# Mutating a nanobody against cytosolic carboxypeptidase 1-like protein

The target is cytosolic carboxypeptidase 1-like protein from Boreoeutheria.

Target sequence, possibly a single domain: MSKLKVVSEKSLTNNSRIVGLLAQLEKINTESAESDNARYVTSKILHLAQSQEKTRREMTAKGSTGMEVLLSTLENTKDLQTTLNILCILVELVSAGKFC

Starting nanobody, numbered sequentially along the chain: EVQLVESGGGVVQPGGSLRLSCAASGFTISSAMMYWYRQAAGIERELIASIGISGGTLYADSVKGRFTISRDNSENTMYLQMNSLRAEDTGLYYCVKQLRRYELGGRIRGVWGQGTLVTVSS

The two are predicted to dock like this:
Amino acid sequence: MSKLKVVSEKSLTNNSRIVGLLAQLEKINTESAESDNARYVTSKILHLAQSQEKTRREMTAKGSTGMEVLLSTLENTKDLQTTLNILCILVELVSAGKFC
Amino acid sequence: EVQLVESGGGVVQPGGSLRLSCAASGFTISSAMMYWYRQAAGIERELIASIGISGGTLYADSVKGRFTISRDNSENTMYLQMNSLRAEDTGLYYCVKQLRRYELGGRIRGVWGQGTLVTVSS
């Protein structure tokens, strides 16, 4: 009983977690120039995309801003590591992670 | 010149509703990612909702299920429908247009409206 509840809450928390990370990227895209926060946030998104099919589905789902947020960050960033993180995320979303 | 003008703010009781509007001029509202931010006194700005070029949306956990972002391209206007309002929703609400790199001229900032005040009090 408690194991099933904990798993369900972790799944829901992980879904909320990707939404929160995308919102942080949107803040960076509207409020500030380059930031170590973008590097950190994109690395966390990459980790989730690599480890969770649910995250990959959620980011590409109809009605999601996930892809647009990533592309916007890519266009605005001058940080090489942020760029590489985003490219790896995009590959994960398209290819199931074979290249990163 | 790009301009954003917010309206629809006011005083409302907890549990009430308000609809904010953001009239855009100088660009087509569907051509850019658009955002709603709010700022309470003494607190950093909070991104609460966004709508993408393709119409996809994203909400902060603090407003999900209560607020709805939308736009009417024929009116060149973005909206924020706020339901089940709470005291902590009190603040100055801004609409924001994302700038693209070529629009920045070396600056990275959005274009911000002046804000519309929402007060939720009993």
């Amino acid at each position: 009983m408690s194991k099933l509840k904990v798993v369900s809450e972790k799944s829901l928390t992980n879904n909320s977690r990707i939404v929160g990370l995308l919102a942080q990227l949107e803040k960076i895209n509207t409020e500030s120039a380059e930031s170590d926060n973008a590097r950190y946030v994109t690395s966390k998104i990459l980790h989730l995309a690599q480890s969770q099919e649910k995250t990959r589905r959620e980011m590409t789902a109809k009605g999601s801003t996930g892809m647009e947020v990533l592309l916007s960050t890519l266009e605005n960033t001058k940080d090489l590591q942020t760029t590489l993180n985003i490219l790896c995320i995009l590959v994960e979303l398209v290819s199931a992670g074979k290249f990163c | 010149e790009v301009q954003l003008v917010e309206s629809g703010g006011g005083v409302v009781q907890p549990g009430g509703s308000l609809r904010l509007s953001c009239a855009a001029s100088g660009f087509t509202i569907s051509s850019a990612m658009m955002y709603w931010y709010r700022q309470a006194a003494g607190i950093e700005r909070e991104l609460i909702a966004s709508i993408g070029i393709s119409g996809g949306t994203l909400y902060a956990d603090s407003v999900k299920g209560r607020f709805t972002i939308s736009r009417d391209n024929s009116e060149n206007t973005m909206y924020l429908q706020m339901n089940s309002l709470r005291a902590e929703d009190t603040g100055l609400y801004y609409c924001v247009k994302q700038l693209r790199r070529y629009e920045l001229g070396g600056r990275i900032r959005g274009v911000w409206g002046q804000g519309t005040l929402v007060t939720v009090s009993s």

Every structure and binding outcome described here is computed rather than measured.

## Step 1: L58Q

Here the binder carries L58Q and is predicted to roughly match the running best, our starting design. In CDR2, Leu58 rests against Val19, Leu22 and Ala23 on a target helix. The glutamine variant cannot be placed reliably, so contacts do not explain the tie. Leucine stays.

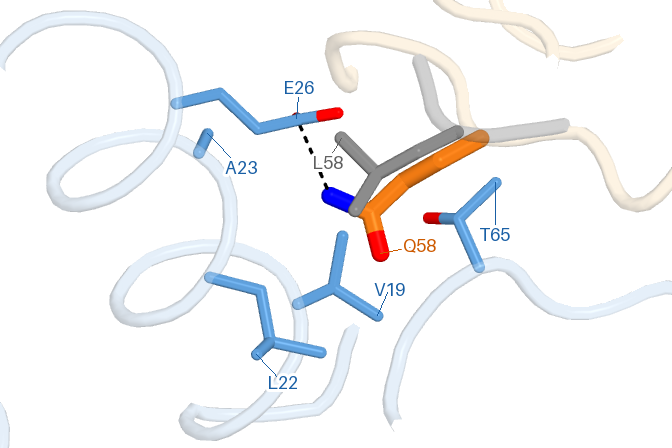
L58Q beside target Val19, Leu22, Ala23 and Glu26, with the old side chain gray, the new one orange and target residues blue. These views use one predicted model apiece and draw its polar contacts as dashes; some don't hold up in repeat predictions, and the text doesn't count them.

## Step 2: I53E

I53E is expected to leave the binder about as potent as the running best. Both residues hydrogen-bond to target Glu68 through the CDR2 backbone, which may be why the swap is tolerated. Isoleucine is retained.

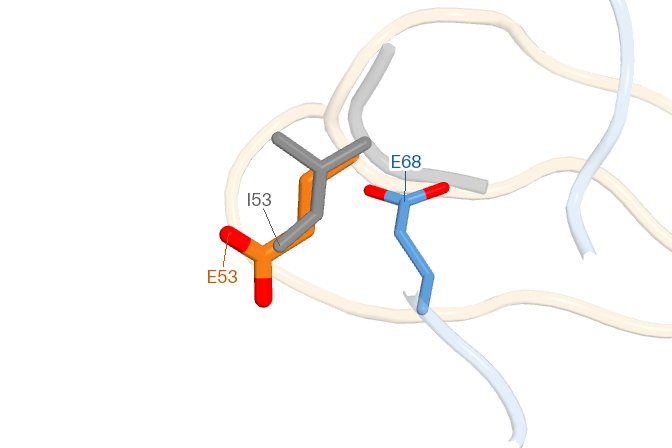
I53E next to target Glu68.

## Step 3: R109L

The R109L variant binds worse, according to the prediction. Arg109 in CDR3 only grazes target Thr30, and the mutant has no dependable pose, leaving the loss unexplained. The mutation is dropped.

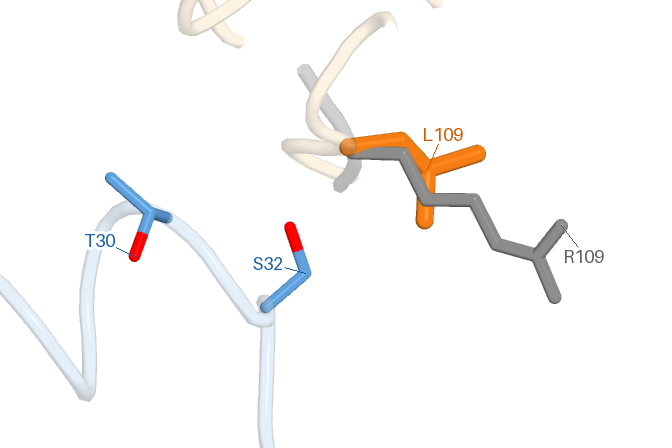
R109L near target Thr30 and Ser32.

## Step 4: I108T

Carrying I108T, the binder is predicted to attach far more firmly. Ile108 in CDR3 brushes target Ser32 and Ala33, while threonine brushes only Ser32. A smaller, more polar residue might help the loop settle, but such faint contacts cannot account for so large a gain. This becomes the running best.

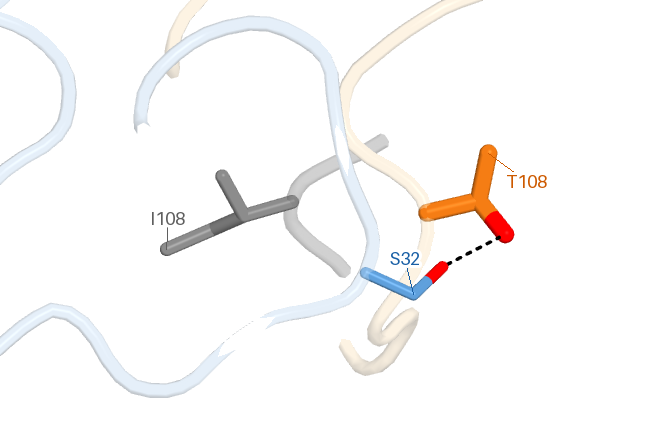
I108T near target Ser32, with the old binder laid onto the new pose.

## Step 5: T57E and R109K

Following T57E and R109K, modelled binding is weaker. Binder Thr57 shares a main-chain hydrogen bond with target Gly63, which glutamate loses. Binder Arg109 now lies against target Asn29 and Thr30 and bonds to the Asn76 backbone; the shorter lysine keeps only the packing. Contacts with target Asn15, Leu22 and Lys27 also go. Either mutation could be responsible, and neither is kept.

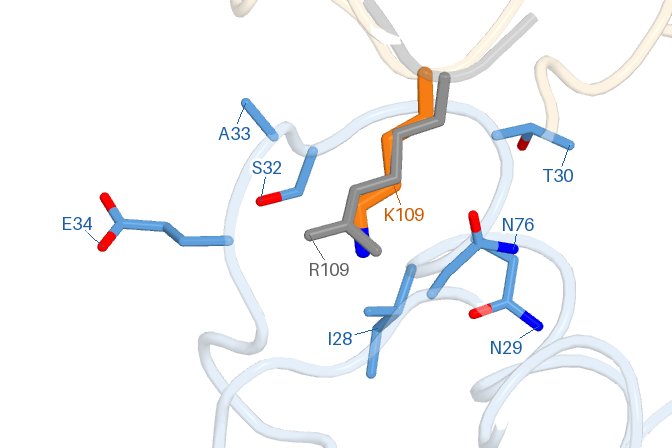
R109K among target Asn29, Thr30 and Asn76.

## Step 6: R100N

With R100N, the binder is computed to underperform the running best. Arg100 in CDR3 skims target Glu75 and Asn76, whereas asparagine reaches only Asn76. Removing a positive charge near Glu75 may be the cost, although other contacts shift both ways: binder Tyr37 stops packing against target Thr30, while binder Leu47 and Arg101 gain contacts. Arginine stays.

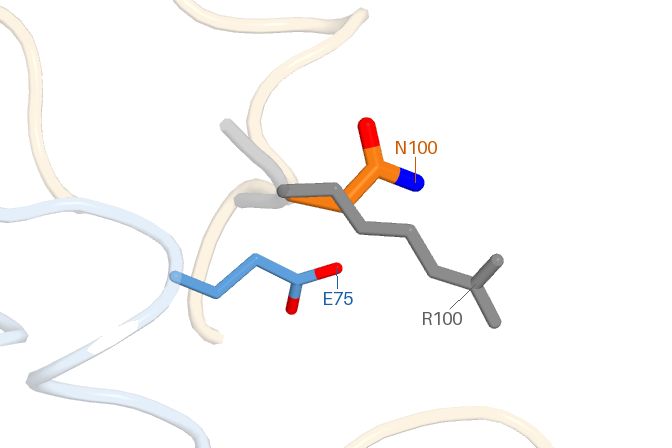
R100N beside target Glu75.

## Step 7: I53H and T108R

Together, I53H and T108R are predicted to make the binder less potent. His53 keeps the backbone bond to target Glu68 and adds a side-chain one, while Arg108 loses threonine's light touch on target Ser32. The extra hydrogen bond does not carry the pair, but the two effects cannot be separated. Both are discarded.

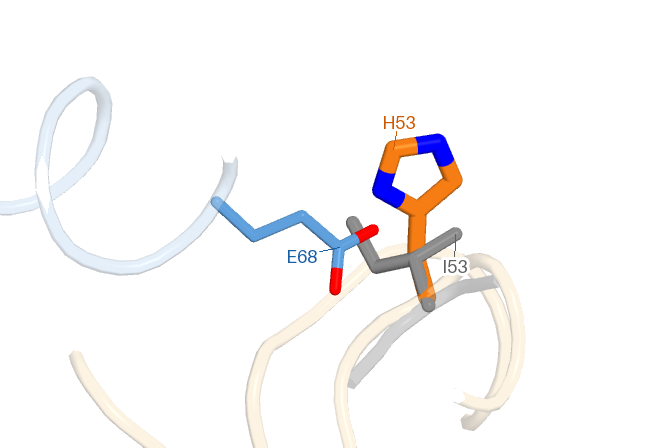
I53H beside target Glu68.

## Step 8: L104M and G110A

The variant with L104M and G110A is expected to bind better. In CDR3, Leu104 has no stable partner, but the more flexible methionine reaches target Asn76. Binder Gly110 makes a main-chain hydrogen bond with target Thr30, which alanine exchanges for packing on the same residue. The added packing plausibly helps, though neither mutation can be credited alone. Both join the running best.

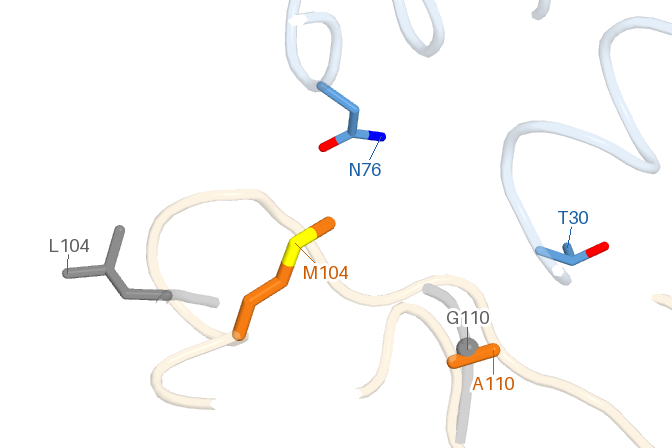
G110A and L104M with target Thr30 and Asn76.

## Step 9: L58K

Carrying L58K, the binder attaches less firmly in the model. Lysine still covers target Val19, Leu22 and Ala23, and even forms a salt bridge with Glu26. Holding a charge against this greasy patch may cost more than the bridge repays, and binder Arg101 also ends up near the like charge of target Lys78. Leucine stays.

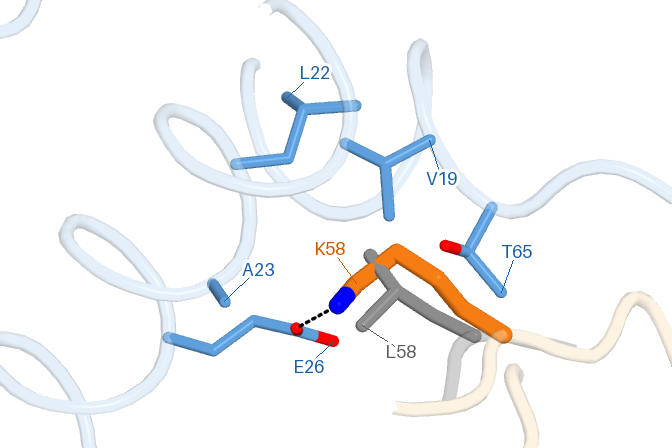
L58K against target Val19, Leu22, Ala23 and Glu26.

## Step 10: L99R and R109A

After L99R and R109A, predicted binding weakens. Arg99 packs against target Asn76, which leucine hardly reaches, but Ala109 gives up arginine's contacts with target Thr30, Ser32 and Ala33. Elsewhere, a salt bridge to target Lys27 appears while contacts with Asn15 and Glu75 are lost. The missing bulk at binder position 109 is a reasonable suspect, though it is not isolated. Neither mutation is retained.

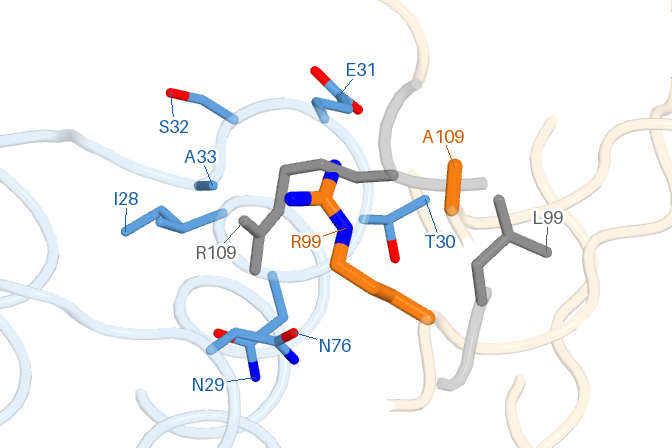
R109A and L99R with target Thr30, Ser32, Ala33 and Asn76.

## Step 11: Y59L

Here the binder carries Y59L and is predicted to fall short of the running best. The backbone of Tyr59 in CDR2 hydrogen-bonds to target Asn15; leucine merely grazes target Val19. Binder Asp61 loses its bonds to Asn15 too, suggesting that the aromatic ring helps position this whole stretch. New contacts with target Lys27 do not compensate, and tyrosine stays.

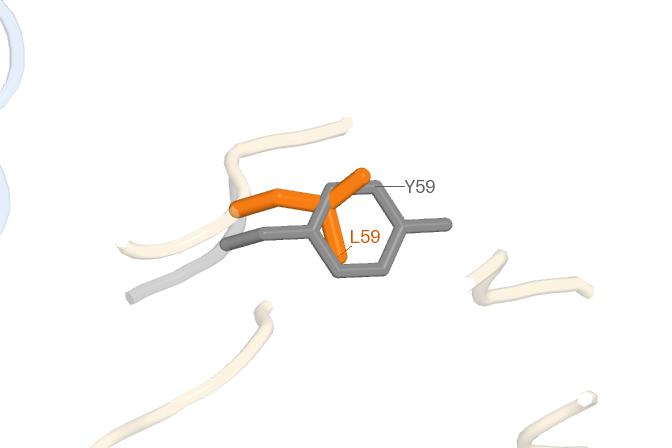
Y59L, with no target residue close enough to be drawn.

## Step 12: T57E and Q98N

T57E with Q98N is expected to render the binder far less potent. This time Glu57 preserves the main-chain bond to target Gly63. In CDR3, shortening Gln98 by one methylene trades its hydrogen bond to target Ser72 for packing on Thr30. Binder Tyr59 and Asp61 also release target Asn15, so the damage may extend beyond the mutated sites. The pair is dropped.

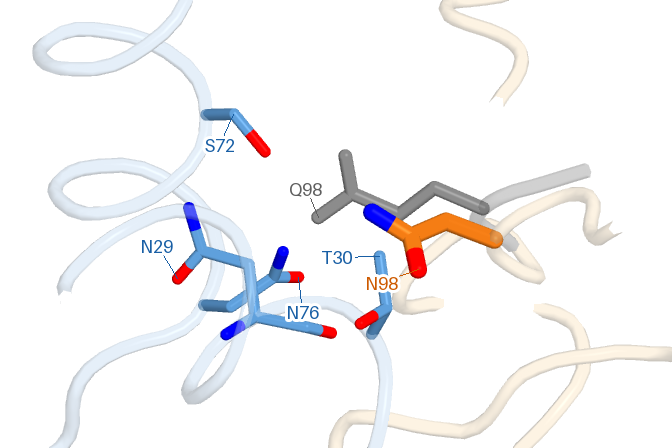
Q98N among target Asn29, Thr30, Ser72 and Asn76.

## Step 13: R109L

On the present background, the R109L variant is predicted to bind about equally well. Leucine covers target Thr30, Ser32 and Ala33 as arginine does, and adds Asn29. Packing may suffice here, but the same mutation loses ground in step 3, so its effect seems to depend on the surrounding loop. Arginine remains.

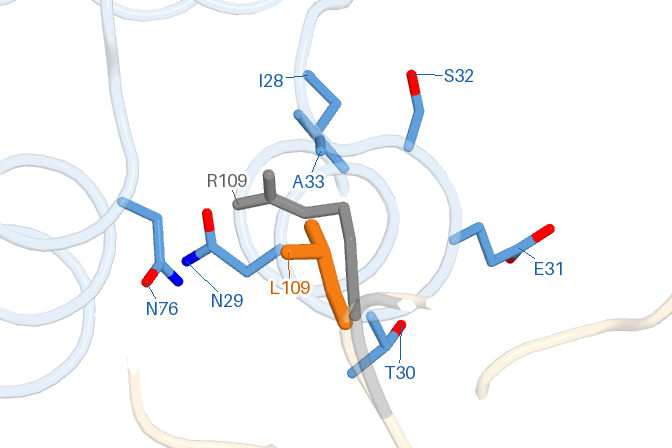
R109L against target Asn29, Thr30, Ser32 and Ala33.

## Step 14: R100K

Carrying R100K, the binder is computed to hold on about as firmly. Arg100 by now packs against target Glu75 and forms a salt bridge with it. Lysine only skims Glu75 and Asn76, and binder Arg101 loses its backbone bond to Glu75. The tie suggests that positive charge nearby matters more than the exact geometry. The running best is unchanged.

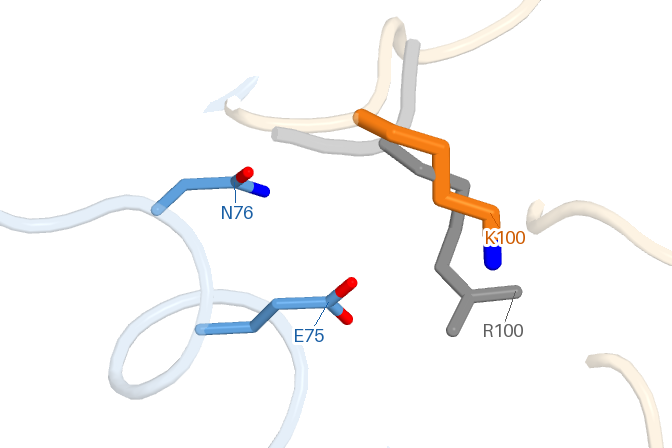
R100K near target Glu75 and Asn76.

## Step 15: I53D and R101E

Following I53D and R101E, the binder is predicted to bind far more weakly. Asp53 keeps the backbone bond but puts a negative charge close to target Glu68. Glu101 abandons all of arginine's contacts with target Glu75 and Thr77, and the bonds to target Asn15 disappear as well. Repulsion from an acidic surface is a likely cause, though each mutation's share is unknown. Both are rejected.

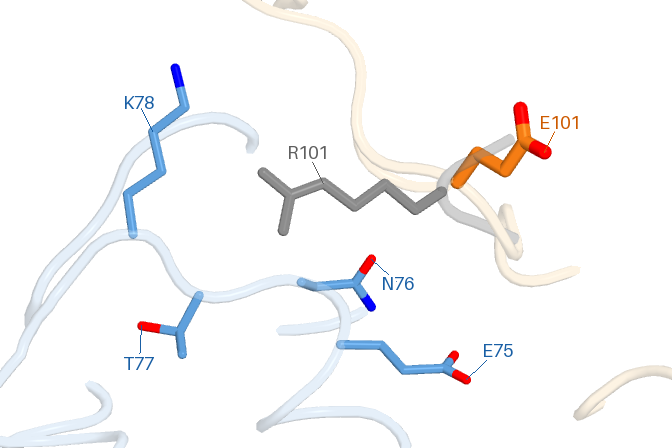
R101E near target Glu75, Asn76, Thr77 and Lys78.

## Step 16: L58M and R100H

With L58M and R100H, the binder trails the running best in modelled binding. Met58 keeps target Leu22 but trades Val19 and Ala23 for Glu26 and Thr65. His100, probably mostly neutral, replaces the salt bridge to target Glu75 with a hydrogen bond. Either change could hurt, and the bonds to target Asn15 are again lost. Neither goes forward.

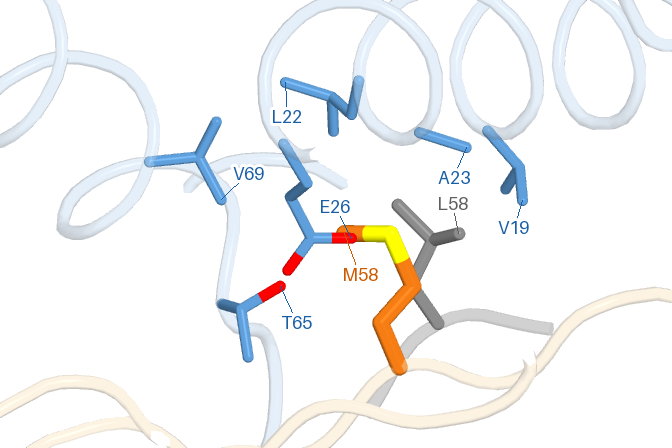
L58M among target Val19, Leu22, Ala23, Glu26 and Thr65.

## Step 17: I53W

I53W is predicted to make the binder more potent. Tryptophan retains the backbone bond to target Glu68, adds a side-chain hydrogen bond to it, and packs against both Glu68 and Leu71. The indole seems well suited, offering an NH to the carboxylate and a broad face to the helix. Binder Leu47 gains target Ala23, while binder Gln98 loses its bond to target Ser72. This becomes the running best.

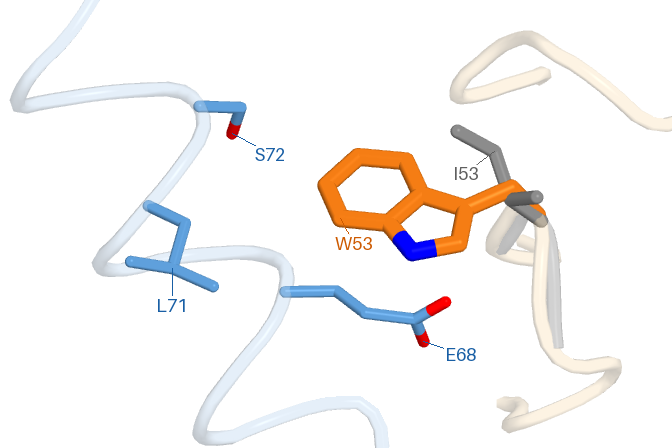
I53W with target Glu68, Leu71 and Ser72.

## Step 18: G56H and R100H

The variant with G56H and R100H is expected to bind far worse. Gly56 in CDR2 only brushes target Gly63, Ser64, Thr65 and Glu68; histidine packs against the first three and bonds to the Ser64 backbone. However, binder Thr57 and Tyr59 lose their backbone bonds to target Gly63 and Asn15, perhaps because the added bulk displaces the loop. His100 again forfeits the salt bridge to target Glu75, so neither mutation can be blamed alone. Both are dropped.

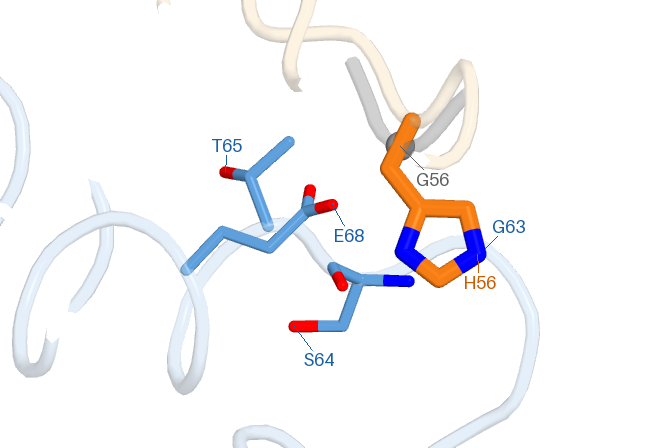
G56H beside target Gly63, Ser64, Thr65 and Glu68.

## The resulting design and what the target wants

The overall best is the design from step 17, carrying I53W, L104M, I108T and G110A. It is predicted to bind far better than the start, with a confidently modelled interface.

Final sequence: EVQLVESGGGVVQPGGSLRLSCAASGFTISSAMMYWYRQAAGIERELIASIGWSGGTLYADSVKGRFTISRDNSENTMYLQMNSLRAEDTGLYYCVKQLRRYEMGGRTRAVWGQGTLVTVSS

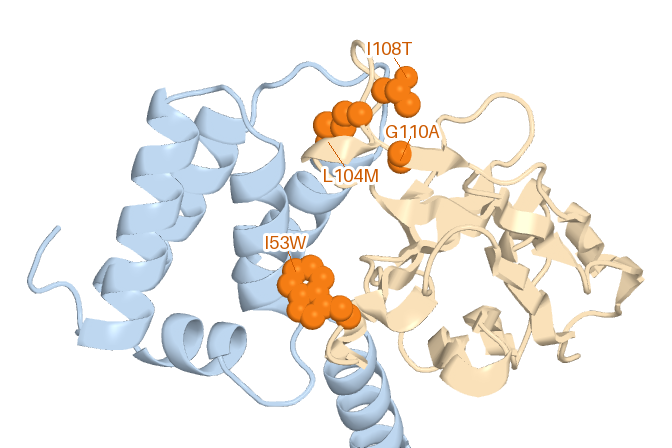
The whole final complex, with the target pale blue, the binder pale orange and the side chains that differ from the start as orange spheres.

Around CDR2, the predictions favor tryptophan at 53 against target Glu68 and Leu71, and leucine at 58 on the hydrophobic patch of target Val19, Leu22 and Ala23. They also favor keeping binder Gly56 and Thr57 beside target Gly63, and binder Tyr59 and Asp61 bonded to target Asn15. Binder Tyr35, Tyr37, Leu47 and Ser50 supply packing and hydrogen bonds around target Glu26, Lys27, Thr30 and Glu31, but no mutation tests them.

In CDR3, the predictions favor a positive residue at 100 and arginine at 101 facing target Glu75, threonine at 108, and a side chain at 109 large enough to pack near target Asn29. Binder Met104 and Ala110 are favored as a pair, against target Asn76 and Thr30.

They argue against lysine at binder position 58, leucine at 59, loss of the charge at 100, and acidic residues at 53 and 101 together. A new contact is not enough by itself: several variants gain one while losing the bonds to target Asn15, and are predicted to bind more weakly.